Interviewer: The site centres on a phenylalanine in a strand of the target, a bacterial 4a-hydroxytetrahydrobiopterin dehydratase, and the binder is a nanobody.

The target sequence is: MEDKTPLNEEEVAQALRTLPGWRVEGKELCKDYRFENFQQINRFLPRLAATIVEQNHHPDFVFAPGEKRLSIRTTTHSTGGLTQADLDLARALEREARS

The starting nanobody, numbered sequentially along its chain, is: QVQLQESGGGLVQAGGSLRLSCAASGTDFIVYFNGWYRQAPGKERELVASILSDGSTKYADSVKGRFTISRDNAKNTVYLQMNSLKPEDTAVYYCAVFALLRGPVLRLPFYWGQGTQVTVSS

Computed backbone of the complex, before any changes:
């Protein structure tokens, strides 16, 4: 399998225009999701899991139940930066968040 | 912590059937995703079947029509019914869960079982 080249700054900046709430922190693409109640959480987390499996790309994330906040970070460890796989994951997560 | 125990593996003739079970135990957890994966020697682990908390299921093309995933919520157990088994189905089968544990801060990785061997002889 051929490794993907990390995206340059221009490519990332362009992609972020269509990814509301996503940002770059160092070499990671990040977003915080905040929920009003557990019904929203119970709807989102199973779809998050399914999306990770479908994309075969596993982010790092932390869930703070008291704040009802999910912090997601994604990067391509083998390249040390962001690749199309990170962007594809973020786009897929945004599709699930809207549905 | 969630602990997973697979069972039901073994040796079976081609065309036969096995039923795998995956019992989840631990304190205060909510399961959002259950999956069965398999790994043959020298190959990457692959998803075989999955079931979401809403009951929706997905299957790998290679097992569709032959395998059925189901969940018994009262027993906190997920099953994989494997029919019409082929030598190509020989692998270690792992159950996986995506679950939320009660606590102040959680990392939400998938939890994995230790695996159960399935061997299908020709």

What surrounds that phenylalanine?

Designer: It is the target's F61, with F63 along the same strand, H58 in a nearby loop, and a helical face running from N42 to E54. The nanobody meets this largely hydrophobic surface mainly through CDR1 and CDR3. All the structures and binding changes here are computed, and none is confirmed by measurement.

Interviewer: The opening round is P104Q in CDR3, where the proline only grazes the target's A64 and P65. Is that predicted to be neutral for binding?

Designer: No, it's predicted to be beneficial, and this becomes the parent sequence, the design to beat. Q104 just brushes the target's F63 and P65, while the binder's F33 gains contact with the target's A50. These small shifts don't clearly explain the gain.

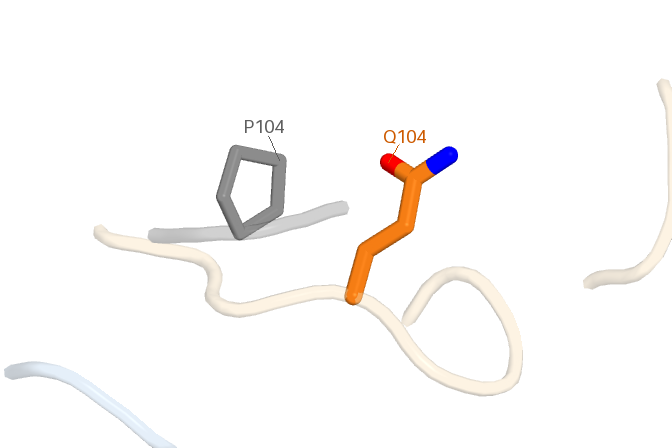
P104Q with the old binder laid onto the new pose, the old side chain gray and the new orange; target residues, blue in close-ups, are too distant to be drawn here. Each close-up shows one of several predicted models, with close polar atoms joined by dashes; the text counts only contacts that most of the models share.

Interviewer: R107E reverses a CDR3 charge that rests against the target's V62. By your estimate, does it strengthen, weaken or preserve binding?

Designer: Preserves it, by this estimate, so the parent stays. The glutamate skims the target's F61 and V62. Neither the charge nor the closer contact seems to matter much.

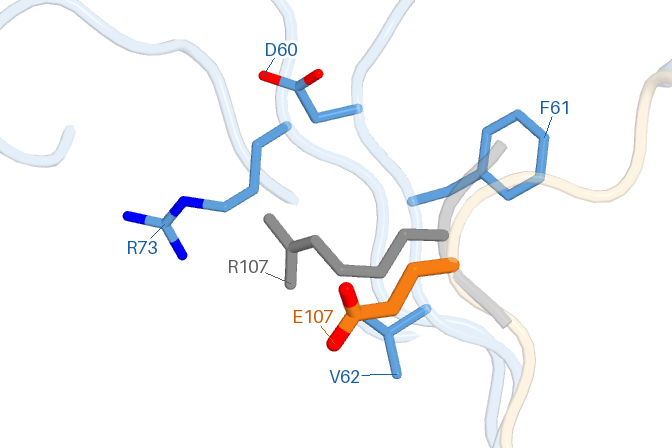
R107E with the target's D60, F61, V62 and R73.

Interviewer: In CDR2, the binder's L52 lies against the target's P46. Does L52S give better predicted affinity than the parent sequence?

Designer: No, poorer predicted affinity. Serine still reaches that proline, but a small polar side chain probably covers its nonpolar ring less well.

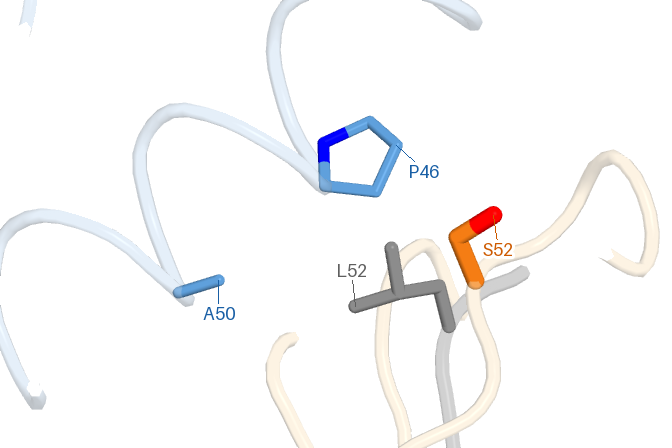
L52S with the target's P46 and A50.

Interviewer: F98 in CDR3 sits against the target's A49 and F61. Is F98K a neutral change in the model?

Designer: No, it's predicted to be very detrimental, and the binder no longer has a reliable placement. Lysine would bring a charge into a hydrophobic patch, where shedding its water is likely to be costly.

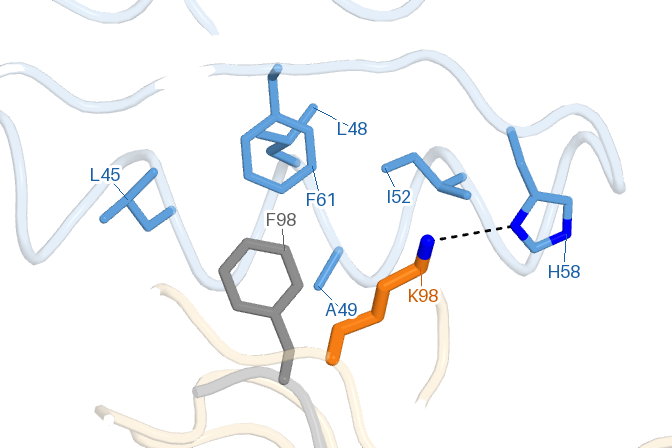
F98K with the target's L45, L48, A49, I52, H58 and F61.

Interviewer: The binder's K58, in CDR2, forms a salt bridge with the target's E54. What is your estimate for K58E?

Designer: It greatly weakens binding, by this estimate, and leaves the binding geometry uncertain. The likely cause is that an attractive pair becomes two negative charges facing each other.

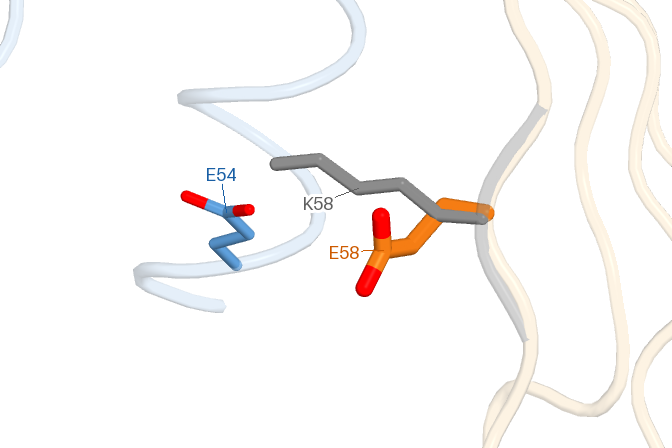
K58E laid onto the earlier design's pose, with the target's E54.

Interviewer: L52G removes the binder's side chain lying on the target's P46. Is affinity expected to improve?

Designer: No, it's expected to be poorer. Glycine hardly reaches the proline. Together with serine, that suggests this position needs some nonpolar bulk.

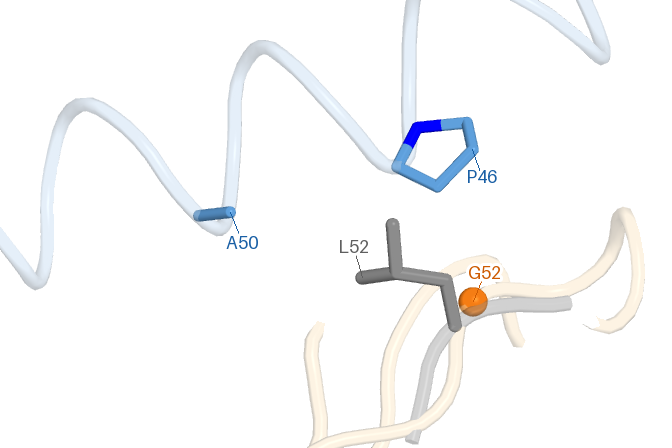
L52G with the target's P46 and A50.

Interviewer: Y32 in CDR1 hydrogen-bonds to the target's N42 and nestles against N42, L45 and P46. Is Y32Q predicted to be neutral?

Designer: No, detrimental in the prediction. Glutamine keeps the target's L45 and P46 but loses N42. Elsewhere, the binder's D54 gains a salt bridge to the target's R47, and the binder's L106 meets the target's F61. Apparently these don't make up for a ring that supplies both a broad surface and a hydrogen bond.

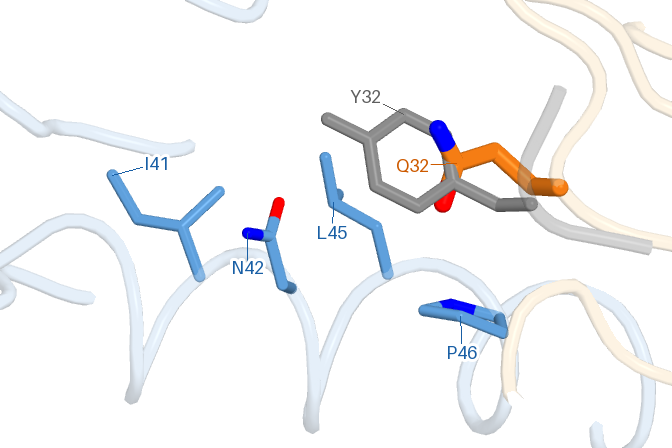
Y32Q with the target's I41, N42, L45 and P46.

Interviewer: The next round combines Y32K, Q104N and L106I. Y32 holds the target's N42, L45 and P46; in CDR3, Q104 brushes the target's F63 and P65, and L106 makes a backbone hydrogen bond with F63. Stronger, weaker or preserved?

Designer: Much weaker, by this estimate, with no dependable model of the complex. Losing the tyrosine is a plausible cause, but the replacements can't be separated.

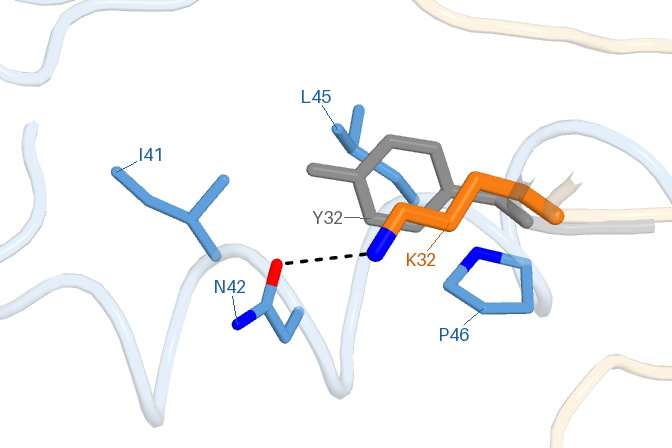
Y32K with the target's I41, N42, L45 and P46.

Interviewer: P109 in CDR3 leans on the target's F61. Does P109D have better computed affinity than the parent sequence?

Designer: Yes, better computed affinity, and it joins Q104 in the new parent. The aspartate has only a glancing contact with F61, while the binder's L106 now settles against the target's P65. Removing proline may let the loop adjust, though the contacts alone don't establish that.

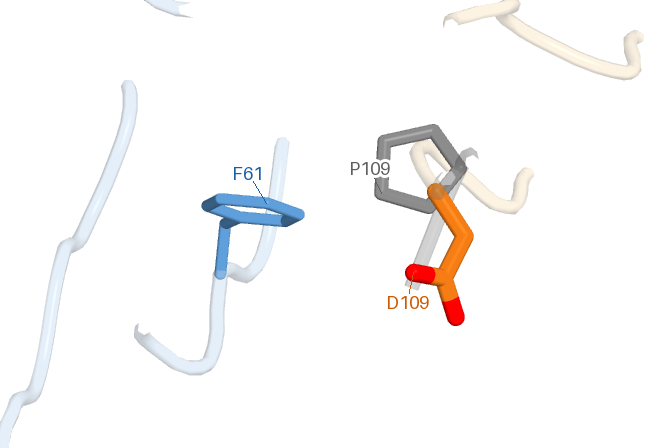
P109D with the target's F61.

Interviewer: Now Y32I, D109S and F110V together. Y32 still holds the target's N42, L45 and P46, D109 grazes F61, and CDR3's F110 covers the target's A49, I52, V53 and H58. Is the combination neutral in the prediction?

Designer: No, it's predicted to be severely detrimental, and the binder's position becomes uncertain. Two aromatic rings give way to short, branched side chains that probably can't span the same surfaces. No single replacement can be assigned the loss.

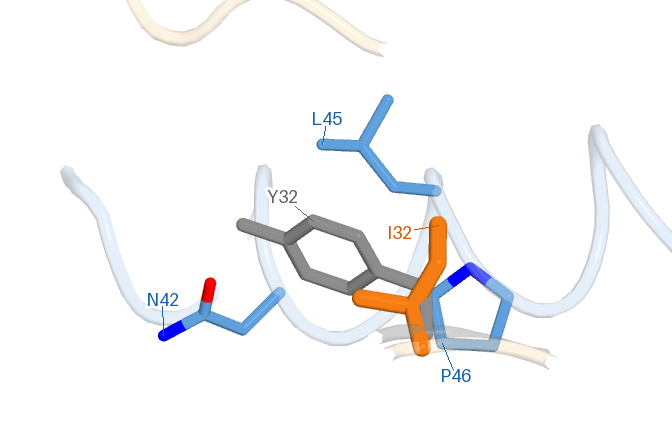
Y32I laid onto the earlier design's pose, with the target's N42, L45 and P46.

Interviewer: What is your estimate for F33V, L106I and F110L together? F33, in CDR1, contacts the target's A49, A50 and V53; L106 rests on the target's P65; and F110 covers the target's A49, I52, V53 and H58.

Designer: Binding weakens sharply, by this estimate. V33 touches the target's P46 and A49, I106 has no consistent partner, and L110 retains only the target's H58. All three stay hydrophobic, yet none reaches the target's V53, so size and shape probably matter as well as greasiness.

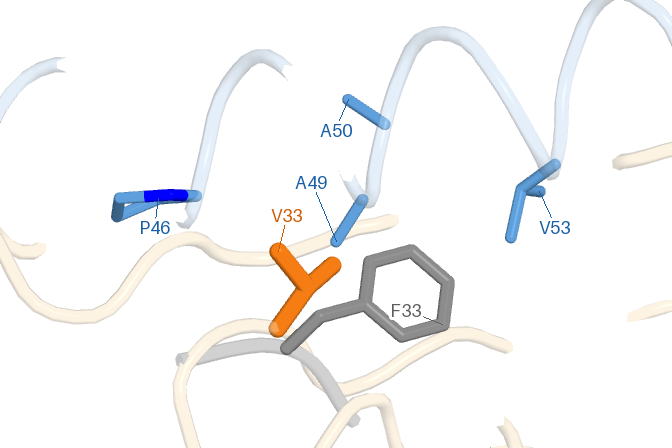
F33V with the target's P46, A49, A50 and V53.

Interviewer: Y32R alone replaces the tyrosine lying across the target's N42, L45 and P46. Does predicted affinity beat the parent's?

Designer: No, it's far poorer, and the model can't place the binder with confidence. Arginine can donate hydrogen bonds, but its charge and flexibility probably suit the leucine and proline poorly.

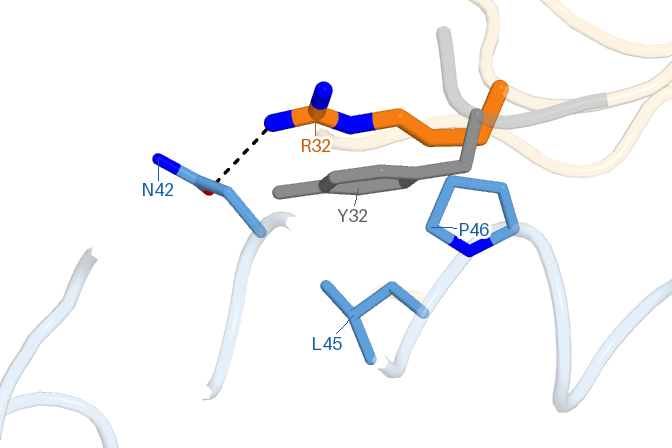
Y32R with the target's N42, L45 and P46.

Interviewer: This round has V31I in CDR1, with Q104P and V105R in CDR3. None of the old residues keeps a lasting contact with the target. Is the set predicted to be neutral?

Designer: Yes, about neutral, and the parent is kept. The new residues make no lasting contact either, which is probably why even an added charge is tolerated.

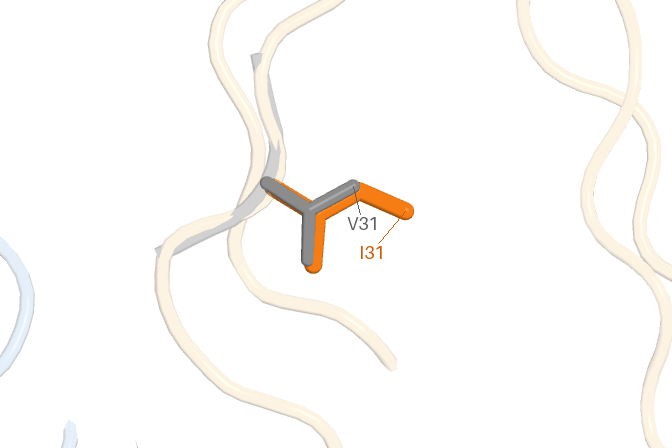
V31I, with no target residue close enough to be drawn.

Interviewer: F110R replaces the ring over the target's A49, I52, V53 and H58. Does that strengthen, weaken or preserve binding?

Designer: Weakens it greatly, by this estimate. Arginine lies against the target's H58 and hydrogen-bonds to it, but lets go of the helix, and the binder's F98 loses contact with the target's L48. A new hydrogen bond seems a poor trade for that hydrophobic coverage.

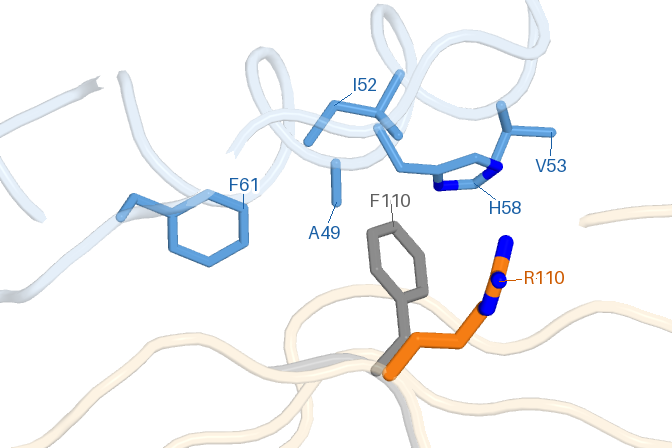
F110R with the target's A49, I52, V53, H58 and F61.

Interviewer: Next come S56T, L106G and F110W. S56 in CDR2 has no regular target contact, L106 rests on the target's P65, and F110 covers the target's A49, I52, V53 and H58. Is modelled affinity better than the parent's?

Designer: Yes, better modelled affinity, and all three enter the parent sequence. T56 stays clear of the target, G106 lightly touches the target's F63, and W110 keeps the phenylalanine's partners. The larger ring may fill that patch more fully, but glycine could also ease the loop, so the credit belongs to the set.

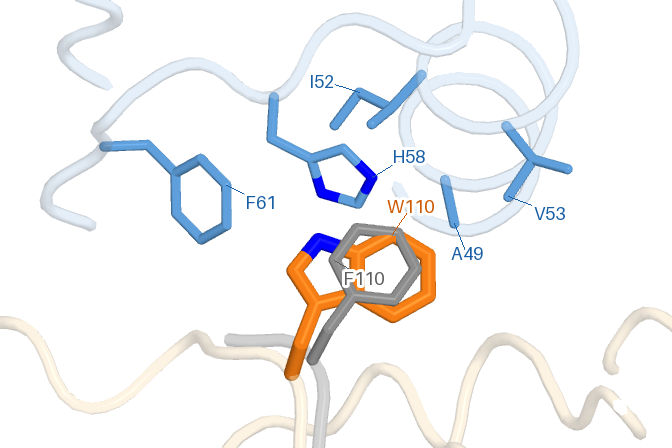
F110W with the target's A49, I52, V53, H58 and F61.

Interviewer: The binder's L52 now contacts the target's P46 and A50. Is L52H neutral, as computed?

Designer: No, it's computed to be strongly detrimental. Histidine keeps A50 but loses P46. Bulk alone evidently isn't enough, and a flat, polar ring probably fits here less well than leucine.

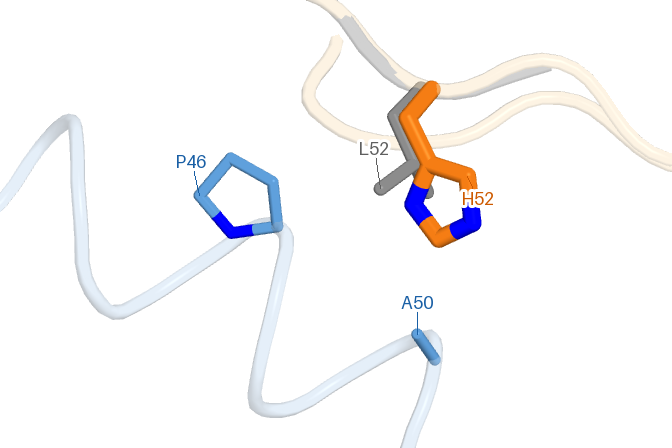
L52H with the target's P46 and A50.

Interviewer: Q104P by itself restores the original proline, where glutamine now has no persistent target contact. What is your estimate?

Designer: Binding is preserved, by this estimate, and the parent keeps Q104. Proline has no persistent contact either. Whatever glutamine offered at first, this version of the loop doesn't appear to need it.

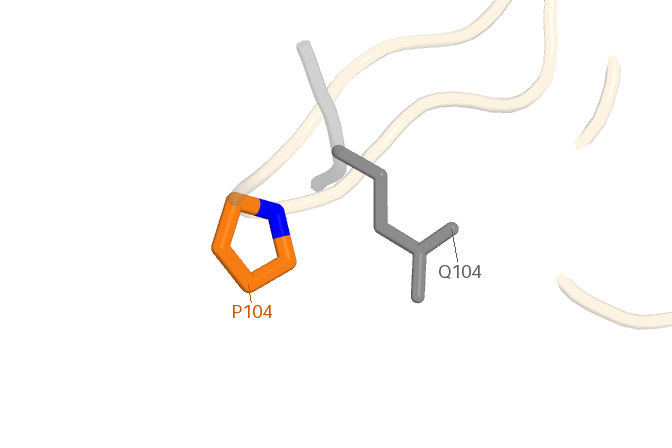
Q104P, with no target residue near enough to be drawn.

Interviewer: Consider L52W, K58L and F98I together. The binder's L52 touches the target's P46 and A50, its K58 pairs with the target's E54, and its F98 meets the target's L48, A49 and F61. Is affinity predicted to be better?

Designer: No, far poorer in the prediction, with no trustworthy arrangement of the complex. The salt bridge is necessarily gone, tryptophan may crowd the helix, and isoleucine may leave a gap. Their separate shares are unknown.

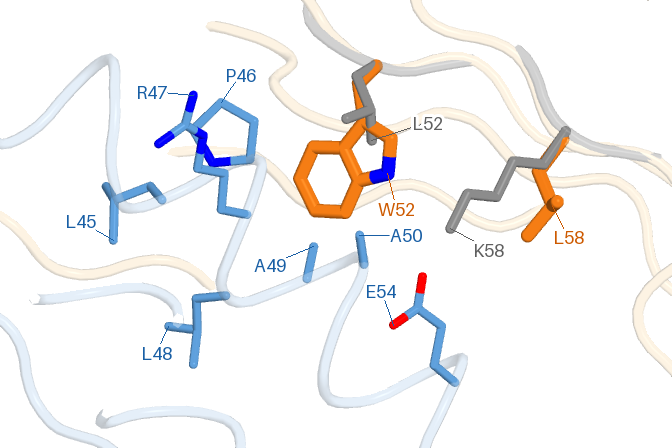
L52W and K58L laid onto the earlier design's pose, with the target's L45 through A50 and E54.

Interviewer: L108 in CDR3 tucks against the target's L45, F61 and F63. Is L108Y predicted to be neutral?

Designer: No, it's predicted to be very detrimental. Tyrosine touches the same residues, so its partners don't explain the drop. The binder's L52 does lose the target's A50, hinting that the larger side chain may nudge the nanobody out of position.

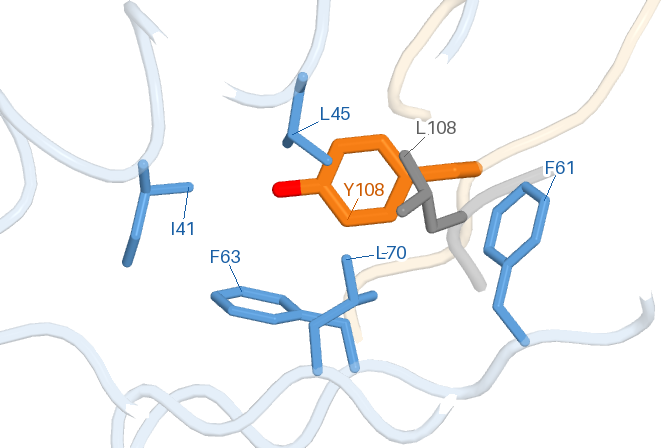
L108Y with the target's I41, L45, F61, F63 and L70.

Interviewer: Which design comes out best overall?

Designer: The one carrying S56T, P104Q, L106G, P109D and F110W. It is predicted to bind far better than the starting nanobody, and its interface is modelled with confidence.

Its sequence is: QVQLQESGGGLVQAGGSLRLSCAASGTDFIVYFNGWYRQAPGKERELVASILSDGTTKYADSVKGRFTISRDNAKNTVYLQMNSLKPEDTAVYYCAVFALLRGQVGRLDWYWGQGTQVTVSS

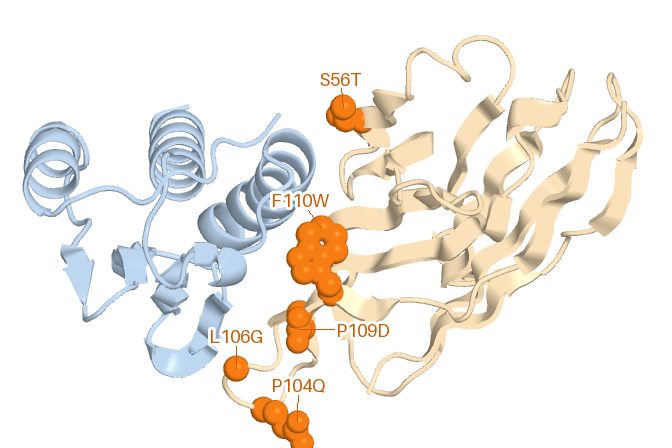
The whole final complex, with the target pale blue, the binder pale orange and the side chains that differ from the start as orange spheres.

Interviewer: So what does this target want from a binder?

Designer: The predictions favor well-fitted hydrophobic coverage of the helix and neighboring strand, with specific polar partners at the edges. On the binder, that means tyrosine at 32 for the target's N42, L45 and P46, phenylalanine at 98 for L48, A49 and F61, and a large aromatic at 110 for A49, I52, V53 and H58. Tryptophan serves there in the best design, though it is never tested alone.

They also favor leucine at binder position 52, over the target's P46 and A50, leucine at 108, against L45, F61 and F63, and lysine at 58, opposite E54. The binder's F33 and framework L47 cover the target's V53, and its L100 meets F63, but their individual importance isn't isolated.

There seems to be more freedom at binder positions 104 and 107, and aspartate is preferred to proline at 109. What the predictions discourage is a positive charge at 32, 98 or 110, a negative one facing the target's E54, shrinking the aromatic side chains together, and trading the leucines at 52 or 108 for smaller or more polar residues at the former or tyrosine at the latter.